The target was a DUF306 domain-containing protein from Corynebacterium halotolerans.

Target sequence: MAVGAAAGALLLCGCDSPPGEDAPDPEGTWGSREPGHPELTLEADGRAHGTDGCNQFTGSWYLADTEITFVDMTSTLMACENVDDWFADAATATIDDDTMHCFDAAGREIGTLPRQG

Starting antibody Fv: VH: DVQLQESGPSLVKPSQTLSLTCSVTGDLVKDARWSWIRKFPGNRLEYMGYVNNKGDTRYNPSLKSRISITRDTSKNQYYLDLNSVTTEDTATYYCANYGLTYWGQGTLVTVSA VL: DIVLTQSPATLSVTPGNSVSLSCRASQSVVKLLHWYQQKSHESPRLLIKYATTLESGIPSRFSGSGSGTDFTLSINSVETEDFGMYFCQQTMSFPWTFGGGTKLEIK

The two are predicted to dock like this:
């Protein structure tokens, strides 16, 4: 257990653990189970899968420093009306507590996903 | 269609502050993350830093005490300030988006007495 | 900082021939390695992202391979518009760093 983040950086935070500052915890399920909404599962072995609200997707994720990168994402090709499938454009993400902030390839923030329980 | 354009002086004296503006069209500065990169004589590229869509910055440690990146979302611009320049700061400076898929045309800044 | 070493420094080629450019990282960058082209008097242009993924609008004669520390950009049947500088870049560890470049020139 090499959690060496104790030096000085904890003075302003009342949390019981400092590792969220240096080591985000991307593994798990993000988003909503409701139809028409994005849901993303990040597996410990680097697999990513879920839905953008319309299509199912699979791919990989990497954590580089504090940023998640989605790589080799492939999806089904359904057409859905009245679905905002914004997650289909996601290229990277960052984590702020229980919120994942998703960005497209150009660097524009395009949406957020809450952590699921 | 996103376009970026650098502007500012082409000549700066040693010890002064190098100040550049990046004007953005086709996207909103407030909604994205934006970079500054420079290319030295001899083709060496250096990533200088970025400003994110909340206005927070991250800087190359080699520049941390001298660099400032700021933005004015009402003008749809972001800025580079590099303090205490020397002749070693002579380079072509580029603004670009975070993903480095859109680049400005670059502006040569010469630091000379 | 992660150092990226590109070789050769200069590569002379007759149009129509194929070439490979090397980028070696001082430590693993997994697949977070990207390739750019810069022609004279132009800004850099992204060619390949994440080691192997061709950027939209880039001709299919360009391809990338590798992971970890050893990466290759291949140009199949070089065209006259391909001459210029080629840089690799890593986004595994900040500060993000570029290789020293390979100059592709006409033989």
């Amino acid at each position: 257990m090499a959690v060496g983040a104790a030096a000085g950086a904890l003075l302003l935070c009342g949390c019981d653990s400092p590792p969220g500052e240096d080591a985000p915890d991307p593994e798990g399920t993000w988003g909503s189970r409701e139809p028409g909404h994005p849901e993303l599962t990040l597996e410990a072995d680097g697999r990513a899968h879920g839905t953008d609200g319309c299509n199912q997707f699979t791919g990989s994720w990497y954590l580089a420093d504090t940023e998640i990168t989605f790589v080799d994402m492939t999806s089904t090709l359904m057409a859905c009306e009245n679905v905002d499938d914004w997650f289909a454009d996601a290229a990277t993400a960052t984590i702020d507590d229980d919120t994942m902030h998703c960005f497209d390839a150009a660097g524009r923030e395009i949406g957020t996903l809450p952590r699921q329980g | 269609d996103v376009q970026l354009q650098e502007s500012g002086p082409s000549l700066v004296k040693p010890s002064q502050t190098l100040s550049l503006t990046c004007s953005v069209t086709g996207d909103l500065v407030k909604d994205a993350r934006w970079s500054w990169i420079r290319k030295f004589p001899g083709n060496r590229l250096e990533y200088m830093g970025y400003v994110n869509n909340k206005g927070d910055t991250r800087y190359n440690p080699s520049l941390k005490s001298r660099i400032s990146i700021t933005r004015d979302t009402s003008k749809n611009q972001y800025y580079l300030d590099l303090n205490s320049v020397t002749t070693e700061d002579t380079a072509t400076y580029y603004c670009a988006n975070y993903g480095l898929t859109y680049w400005g045309q670059g502006t040569l800044v010469t630091v000379s007495a | 900082d992660i150092v990226l070493t590109q070789s050769p420094a200069t590569l002379s080629v007759t149009p129509g021939n194929s070439v490979s450019l090397s980028c070696r990282a001082s430590q693993s960058v997994v697949k977070l390695l990207h390739w750019y082209q810069q022609k004279s008097h132009e800004s850099p242009r992204l060619l390949i992202k994440y080691a192997t993924t061709l950027e939209s609008g880039i001709p299919s004669r360009f391809s990338g391979s590798g992971s970890g520390t050893d990466f290759t950009l291949s140009i199949n049947s070089v065209e006259t518009e391909d001459f210029g500088m080629y840089f690799c870049q890593q986004t595994m560890s900040f500060p993000w760093t570029f290789g020293g470049g390979t100059k592709l020139e006409i033989k």

All structures and binding effects here were computed rather than measured, and may not hold in the lab.

The first mutant had glutamate in place of H:Leu28, a CDR-H1 residue with no stable target contact. (H: and L: mark the binder's heavy and light chains, each numbered sequentially; target residues have no prefix.) Per the model, the mutation probably did not alter affinity. The glutamate found no partner either, and the starting design remained the parent sequence.

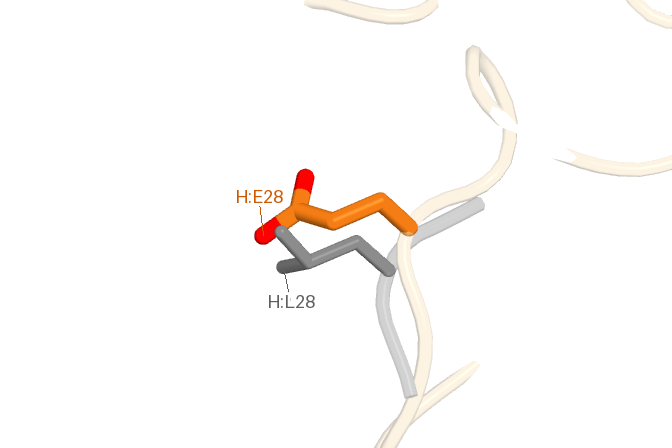
Glutamate (orange) in place of H:Leu28 (gray), with no target residue (blue in other close-ups) near enough to draw. The close-ups each come from a single predicted structure, whose polar contacts are dashed; the text counts only contacts that most of the models share.

Next came methionine in place of H:Gly99, which grazed Ala105 and Ala106 from CDR-H3. The predicted complex was about as tight as with the parent sequence. Methionine rested against Thr92 and Ala105, but the added contact brought no evident benefit, and glycine stayed.

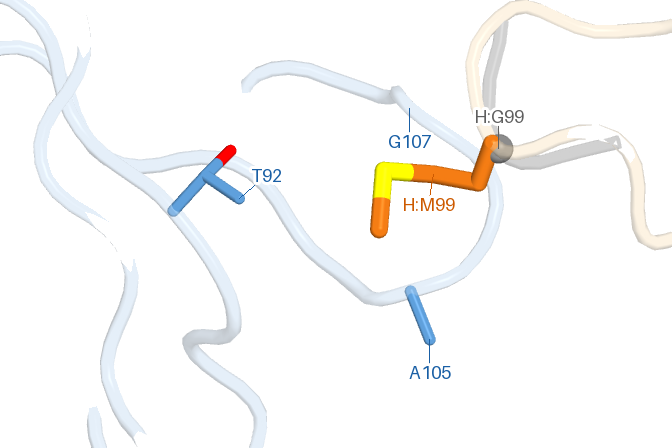
Methionine in place of H:Gly99, near Thr92, Ala105 and Gly107.

Tryptophan in place of H:Gly99 was paired with valine in place of L:Leu32, which lay against Thr69 from CDR-L1. After these mutations, the binder was expected to bind far more loosely. No reliable binding arrangement emerged. A rigid indole may not have fitted where flexible methionine did, or the shorter valine may have lost its reach to Thr69.

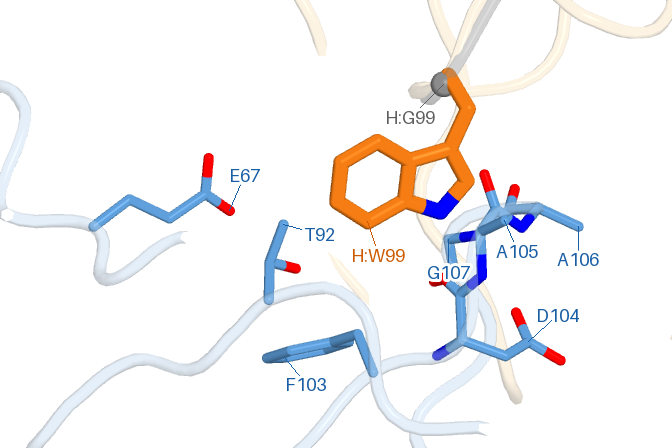
Tryptophan in place of H:Gly99, overlaid on the parent complex near Glu67, Thr92 and Phe103 through Gly107.

Another mutant put aspartate in place of H:Ala32, a CDR-H1 residue nestled against Arg108. This seemed to diminish predicted affinity sharply, and the binder could not be placed with confidence. Aspartate beside arginine sounds attractive, but burying a charge near the target loop's backbone may have cost more than a salt bridge could repay.

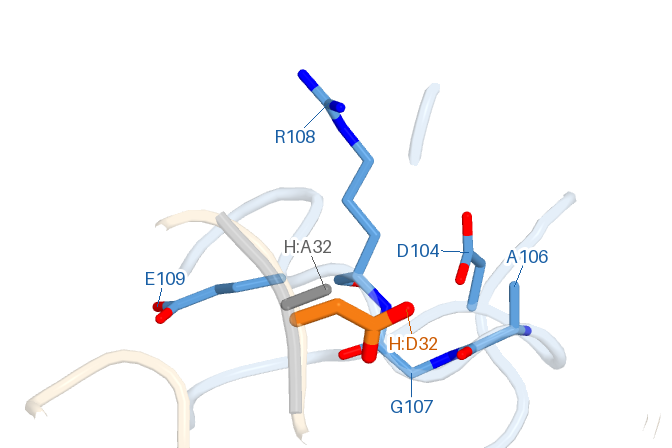
Aspartate in place of H:Ala32, overlaid on the parent complex near Asp104, Arg108 and Glu109.

In CDR-L1, glycine went in place of L:Val30, which leaned on Tyr62. The takeaway was that predicted binding improved, and this mutant became the parent sequence. Glycine only brushed Tyr62, but neighboring L:Lys31 gained a backbone hydrogen bond to it and settled against both Tyr62 and Val71. Removing the branched side chain probably let the loop sit closer.

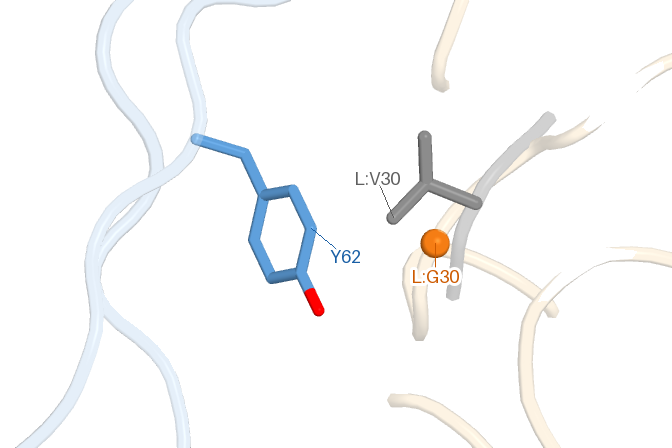
Glycine in place of L:Val30, beside Tyr62.

Tyrosine was then tried in place of L:Met92, a CDR-L3 residue that now only skimmed Leu63, Ala64 and Asp65. Per the model, it probably lowered affinity a great deal. Tyrosine made faint contact with Ala64 and Asp65, while L:Lys31 added packing against Asp72. These small changes did not explain so large a loss.

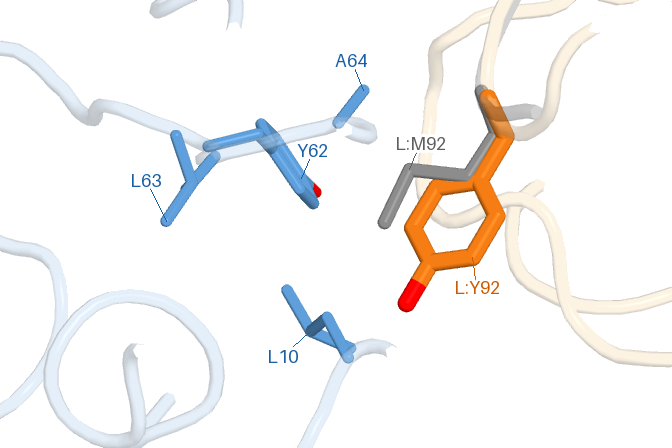
Tyrosine in place of L:Met92, near Tyr62, Leu63 and Ala64.

Glutamine in place of L:Met92 came with histidine in place of H:Asn53, which hydrogen-bonded to Glu109 from CDR-H2. The modelled complex was likely far looser than with the parent sequence. Its geometry was uncertain, so the effect of a more polar residue near Ala64 could not be separated from any disturbance at Glu109.

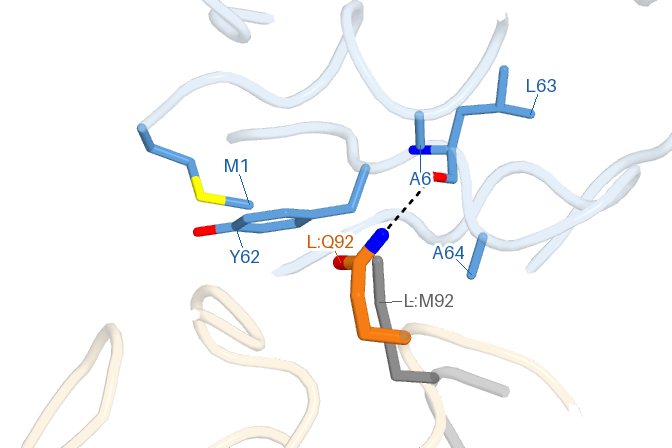
Glutamine in place of L:Met92, near Tyr62, Leu63 and Ala64.

The next mutant carried tryptophan in place of H:Arg33 and valine in place of L:Lys31. The CDR-H1 arginine formed a salt bridge with Glu67, hydrogen-bonded to Thr92, touched Phe103 and paired its backbone with that of Gly107. The lysine held Tyr62 and Val71 and formed a salt bridge with Asp72. After both mutations, the binder was predicted to bind much more loosely. It had no dependable placement, plausibly because two acidic target residues had lost their positive partners at once.

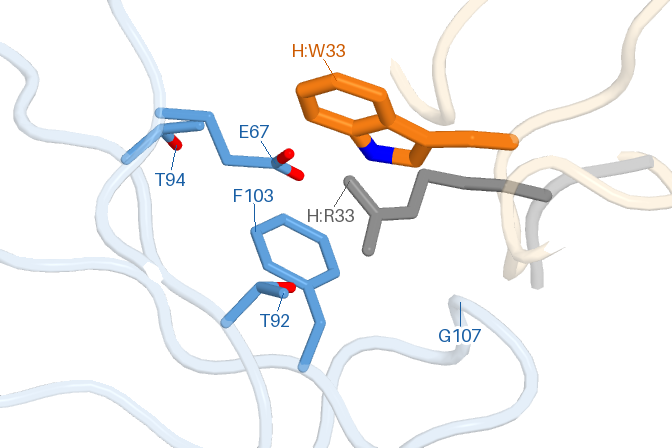
Tryptophan in place of H:Arg33, near Glu67, Thr92, Phe103 and Gly107.

Aspartate in place of H:Asn97 was combined with histidine in place of L:Tyr50. The CDR-H3 asparagine hydrogen-bonded to the backbone of Ala106, and the CDR-L2 tyrosine covered Thr69 and Val71. The pair seemed to diminish computed affinity greatly, leaving no trustworthy structure. Charged aspartate cannot donate a side-chain hydrogen bond as asparagine can, which offered one possible cause, though neither mutation was tested alone.

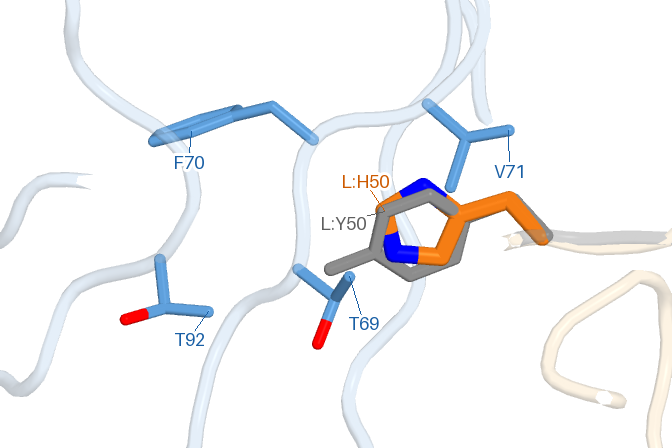
Histidine in place of L:Tyr50, overlaid on the parent complex near Thr69, Phe70 and Val71.

Then came histidine in place of H:Arg33, the partner of Glu67, with glutamine in place of L:Leu32, which now lay against Tyr62 and Thr69. The takeaway from the prediction was that binding deteriorated badly. The new contacts could not be trusted, but histidine, shorter and mostly neutral, was unlikely to preserve the salt bridge, and polar glutamine may have been a poor substitute for leucine's packing.

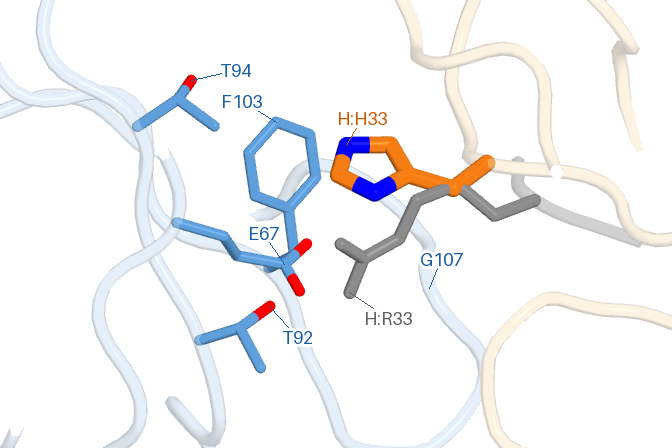
Histidine in place of H:Arg33, near Glu67, Thr92, Phe103 and Gly107.

In CDR-H3, tryptophan went in place of H:Tyr98, which pressed against Glu67 and hydrogen-bonded to it. Per the model, this probably boosted affinity, and the mutation joined the parent sequence. Tryptophan lay against Thr92, H:Asp31 packed against Arg108, and Ala106 gained both a contact with H:Ala32 and a backbone-to-backbone hydrogen bond with H:Arg33. A snugger fit along this target loop apparently outweighed the lost hydrogen bonds, including those from H:Arg33 to Thr92 and H:Asn53 to Glu109.

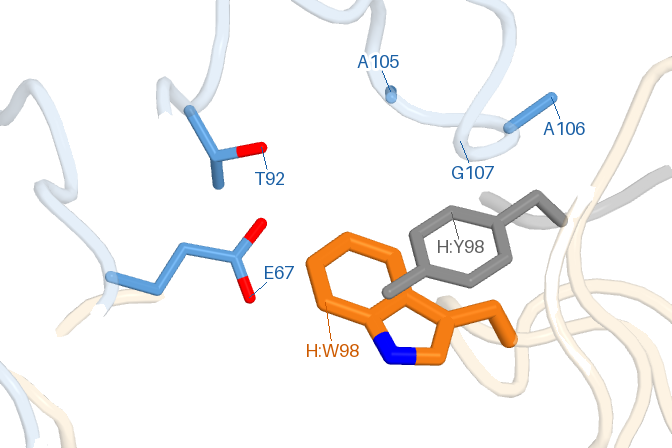
Tryptophan in place of H:Tyr98, near Glu67, Thr92 and Ala106.

Valine was tried in place of L:Ser93, which lightly touched Asp65 from CDR-L3. The complex was predicted to be far looser than with the parent sequence. Valine made no lasting contact, and the binder shifted, giving up the newly gained CDR-H1 contacts with Ala106 and Arg108. A branched, nonpolar side chain may have sat poorly beside the aspartate.

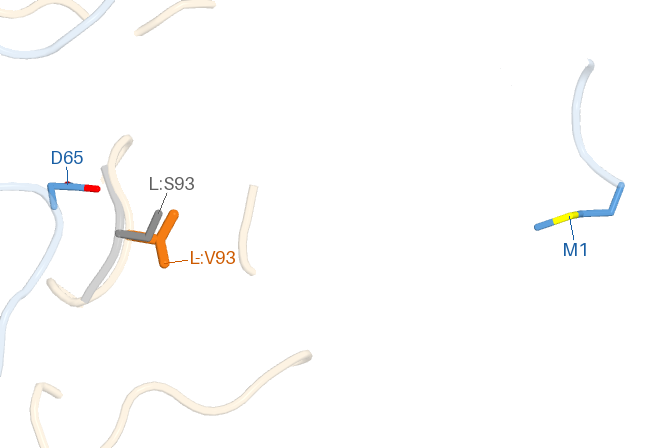
Valine in place of L:Ser93, near Met1 and Asp65.

Arginine in place of L:Ser93 followed, along with methionine in place of L:Thr91, which grazed Ala64. After these mutations, the modelled binder likely bound more loosely. Both positions kept only glancing contacts, and arginine formed no salt bridge with Asp65. H:Arg33 regained its bond to Thr92, but it and H:Ala32 lost their hold on Ala106, which may have accounted for the decline.

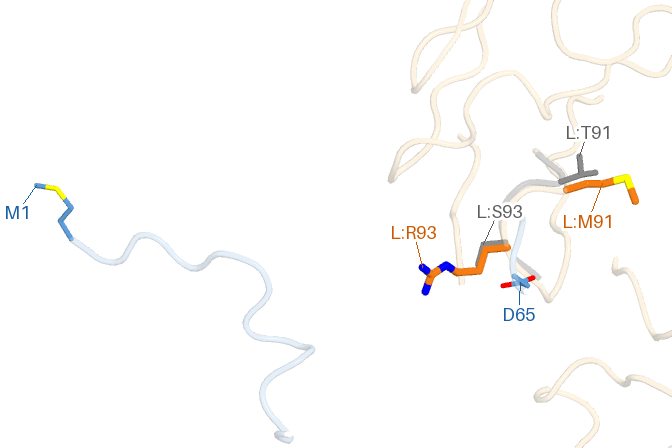
Arginine in place of L:Ser93 and methionine in place of L:Thr91, with Met1 and Asp65.

Another mutant had proline in place of H:Arg58, the CDR-H2 salt-bridge partner of Asp65, and tryptophan in place of L:Tyr50, over Thr69 and Val71. Together they seemed to diminish predicted affinity severely. Tryptophan kept those contacts and reached Ala91, but the salt bridge vanished and the binder moved, with CDR-H1 trading its grip on Ala106 for bonds to Thr92 and Gly107. The lost charge pair was a plausible cause, though the larger ring could have contributed.

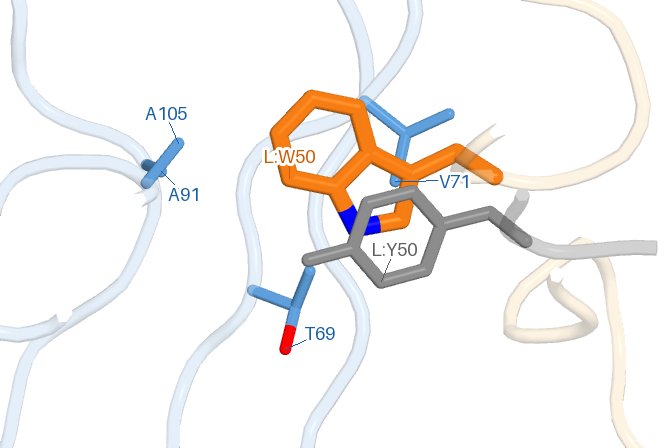
Tryptophan in place of L:Tyr50, near Thr69, Val71 and Ala91.

Phenylalanine in place of H:Leu100, a CDR-H3 residue without a stable target contact, was paired with histidine in place of L:Tyr50, still against Thr69 and Val71. The takeaway was that computed binding improved, and both mutations were kept. Histidine retained only Val71 and phenylalanine did not engage the target, so the contacts did not explain the gain. Histidine's acceptability here cast suspicion on aspartate in place of H:Asn97 in the earlier pairing, although the surrounding sequence differed.

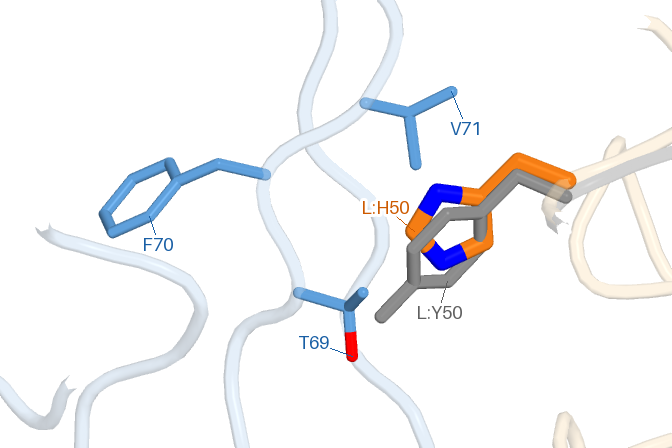
Histidine in place of L:Tyr50, near Thr69, Phe70 and Val71.

That mutant was the best overall, with a confidently modelled interface and far better predicted binding than the start. It carried glycine in place of L:Val30, histidine in place of L:Tyr50, tryptophan in place of H:Tyr98 and phenylalanine in place of H:Leu100.

Final sequence: VH: DVQLQESGPSLVKPSQTLSLTCSVTGDLVKDARWSWIRKFPGNRLEYMGYVNNKGDTRYNPSLKSRISITRDTSKNQYYLDLNSVTTEDTATYYCANWGFTYWGQGTLVTVSA VL: DIVLTQSPATLSVTPGNSVSLSCRASQSVGKLLHWYQQKSHESPRLLIKHATTLESGIPSRFSGSGSGTDFTLSINSVETEDFGMYFCQQTMSFPWTFGGGTKLEIK

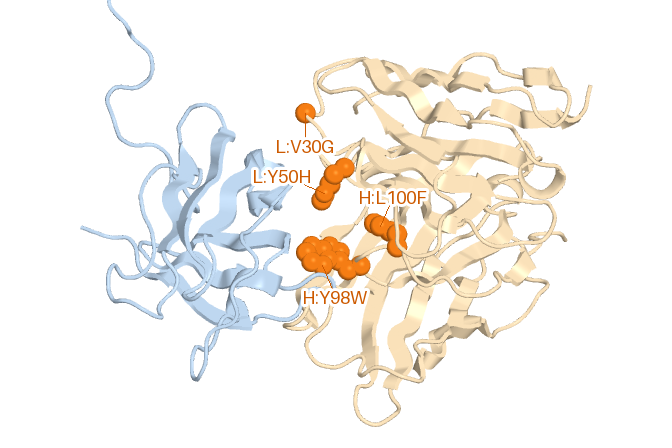
The final complex, with the target pale blue, the binder pale orange and the side chains that differ from the start as orange spheres.

Against this target, the predictions favored complementary charges: H:Arg33 with Glu67, H:Arg58 with Asp65, L:Lys31 with Asp72 and H:Asp27 with Arg108. They also favored a close fit around Ala106, finally supplied by small H:Ala32, the backbone of H:Arg33 and the large aromatic H:Trp98. On the light chain, L:Gly30 appeared to make room for L:Lys31 at Tyr62, while L:Leu32, L:His50 and L:Met92 provided packing across Tyr62, Thr69, Val71 and Ala64, and L:Phe94 added a backbone hydrogen bond to Asp65.

The predictions argued against aspartate in place of H:Ala32, tyrosine in place of L:Met92 and valine in place of L:Ser93. Replacing the positive salt-bridge partners also looked costly, though that evidence came only from double mutants. Extra bulk was no dependable gain, and the two single mutations that improved predicted binding both brought a new backbone hydrogen bond from another binder residue.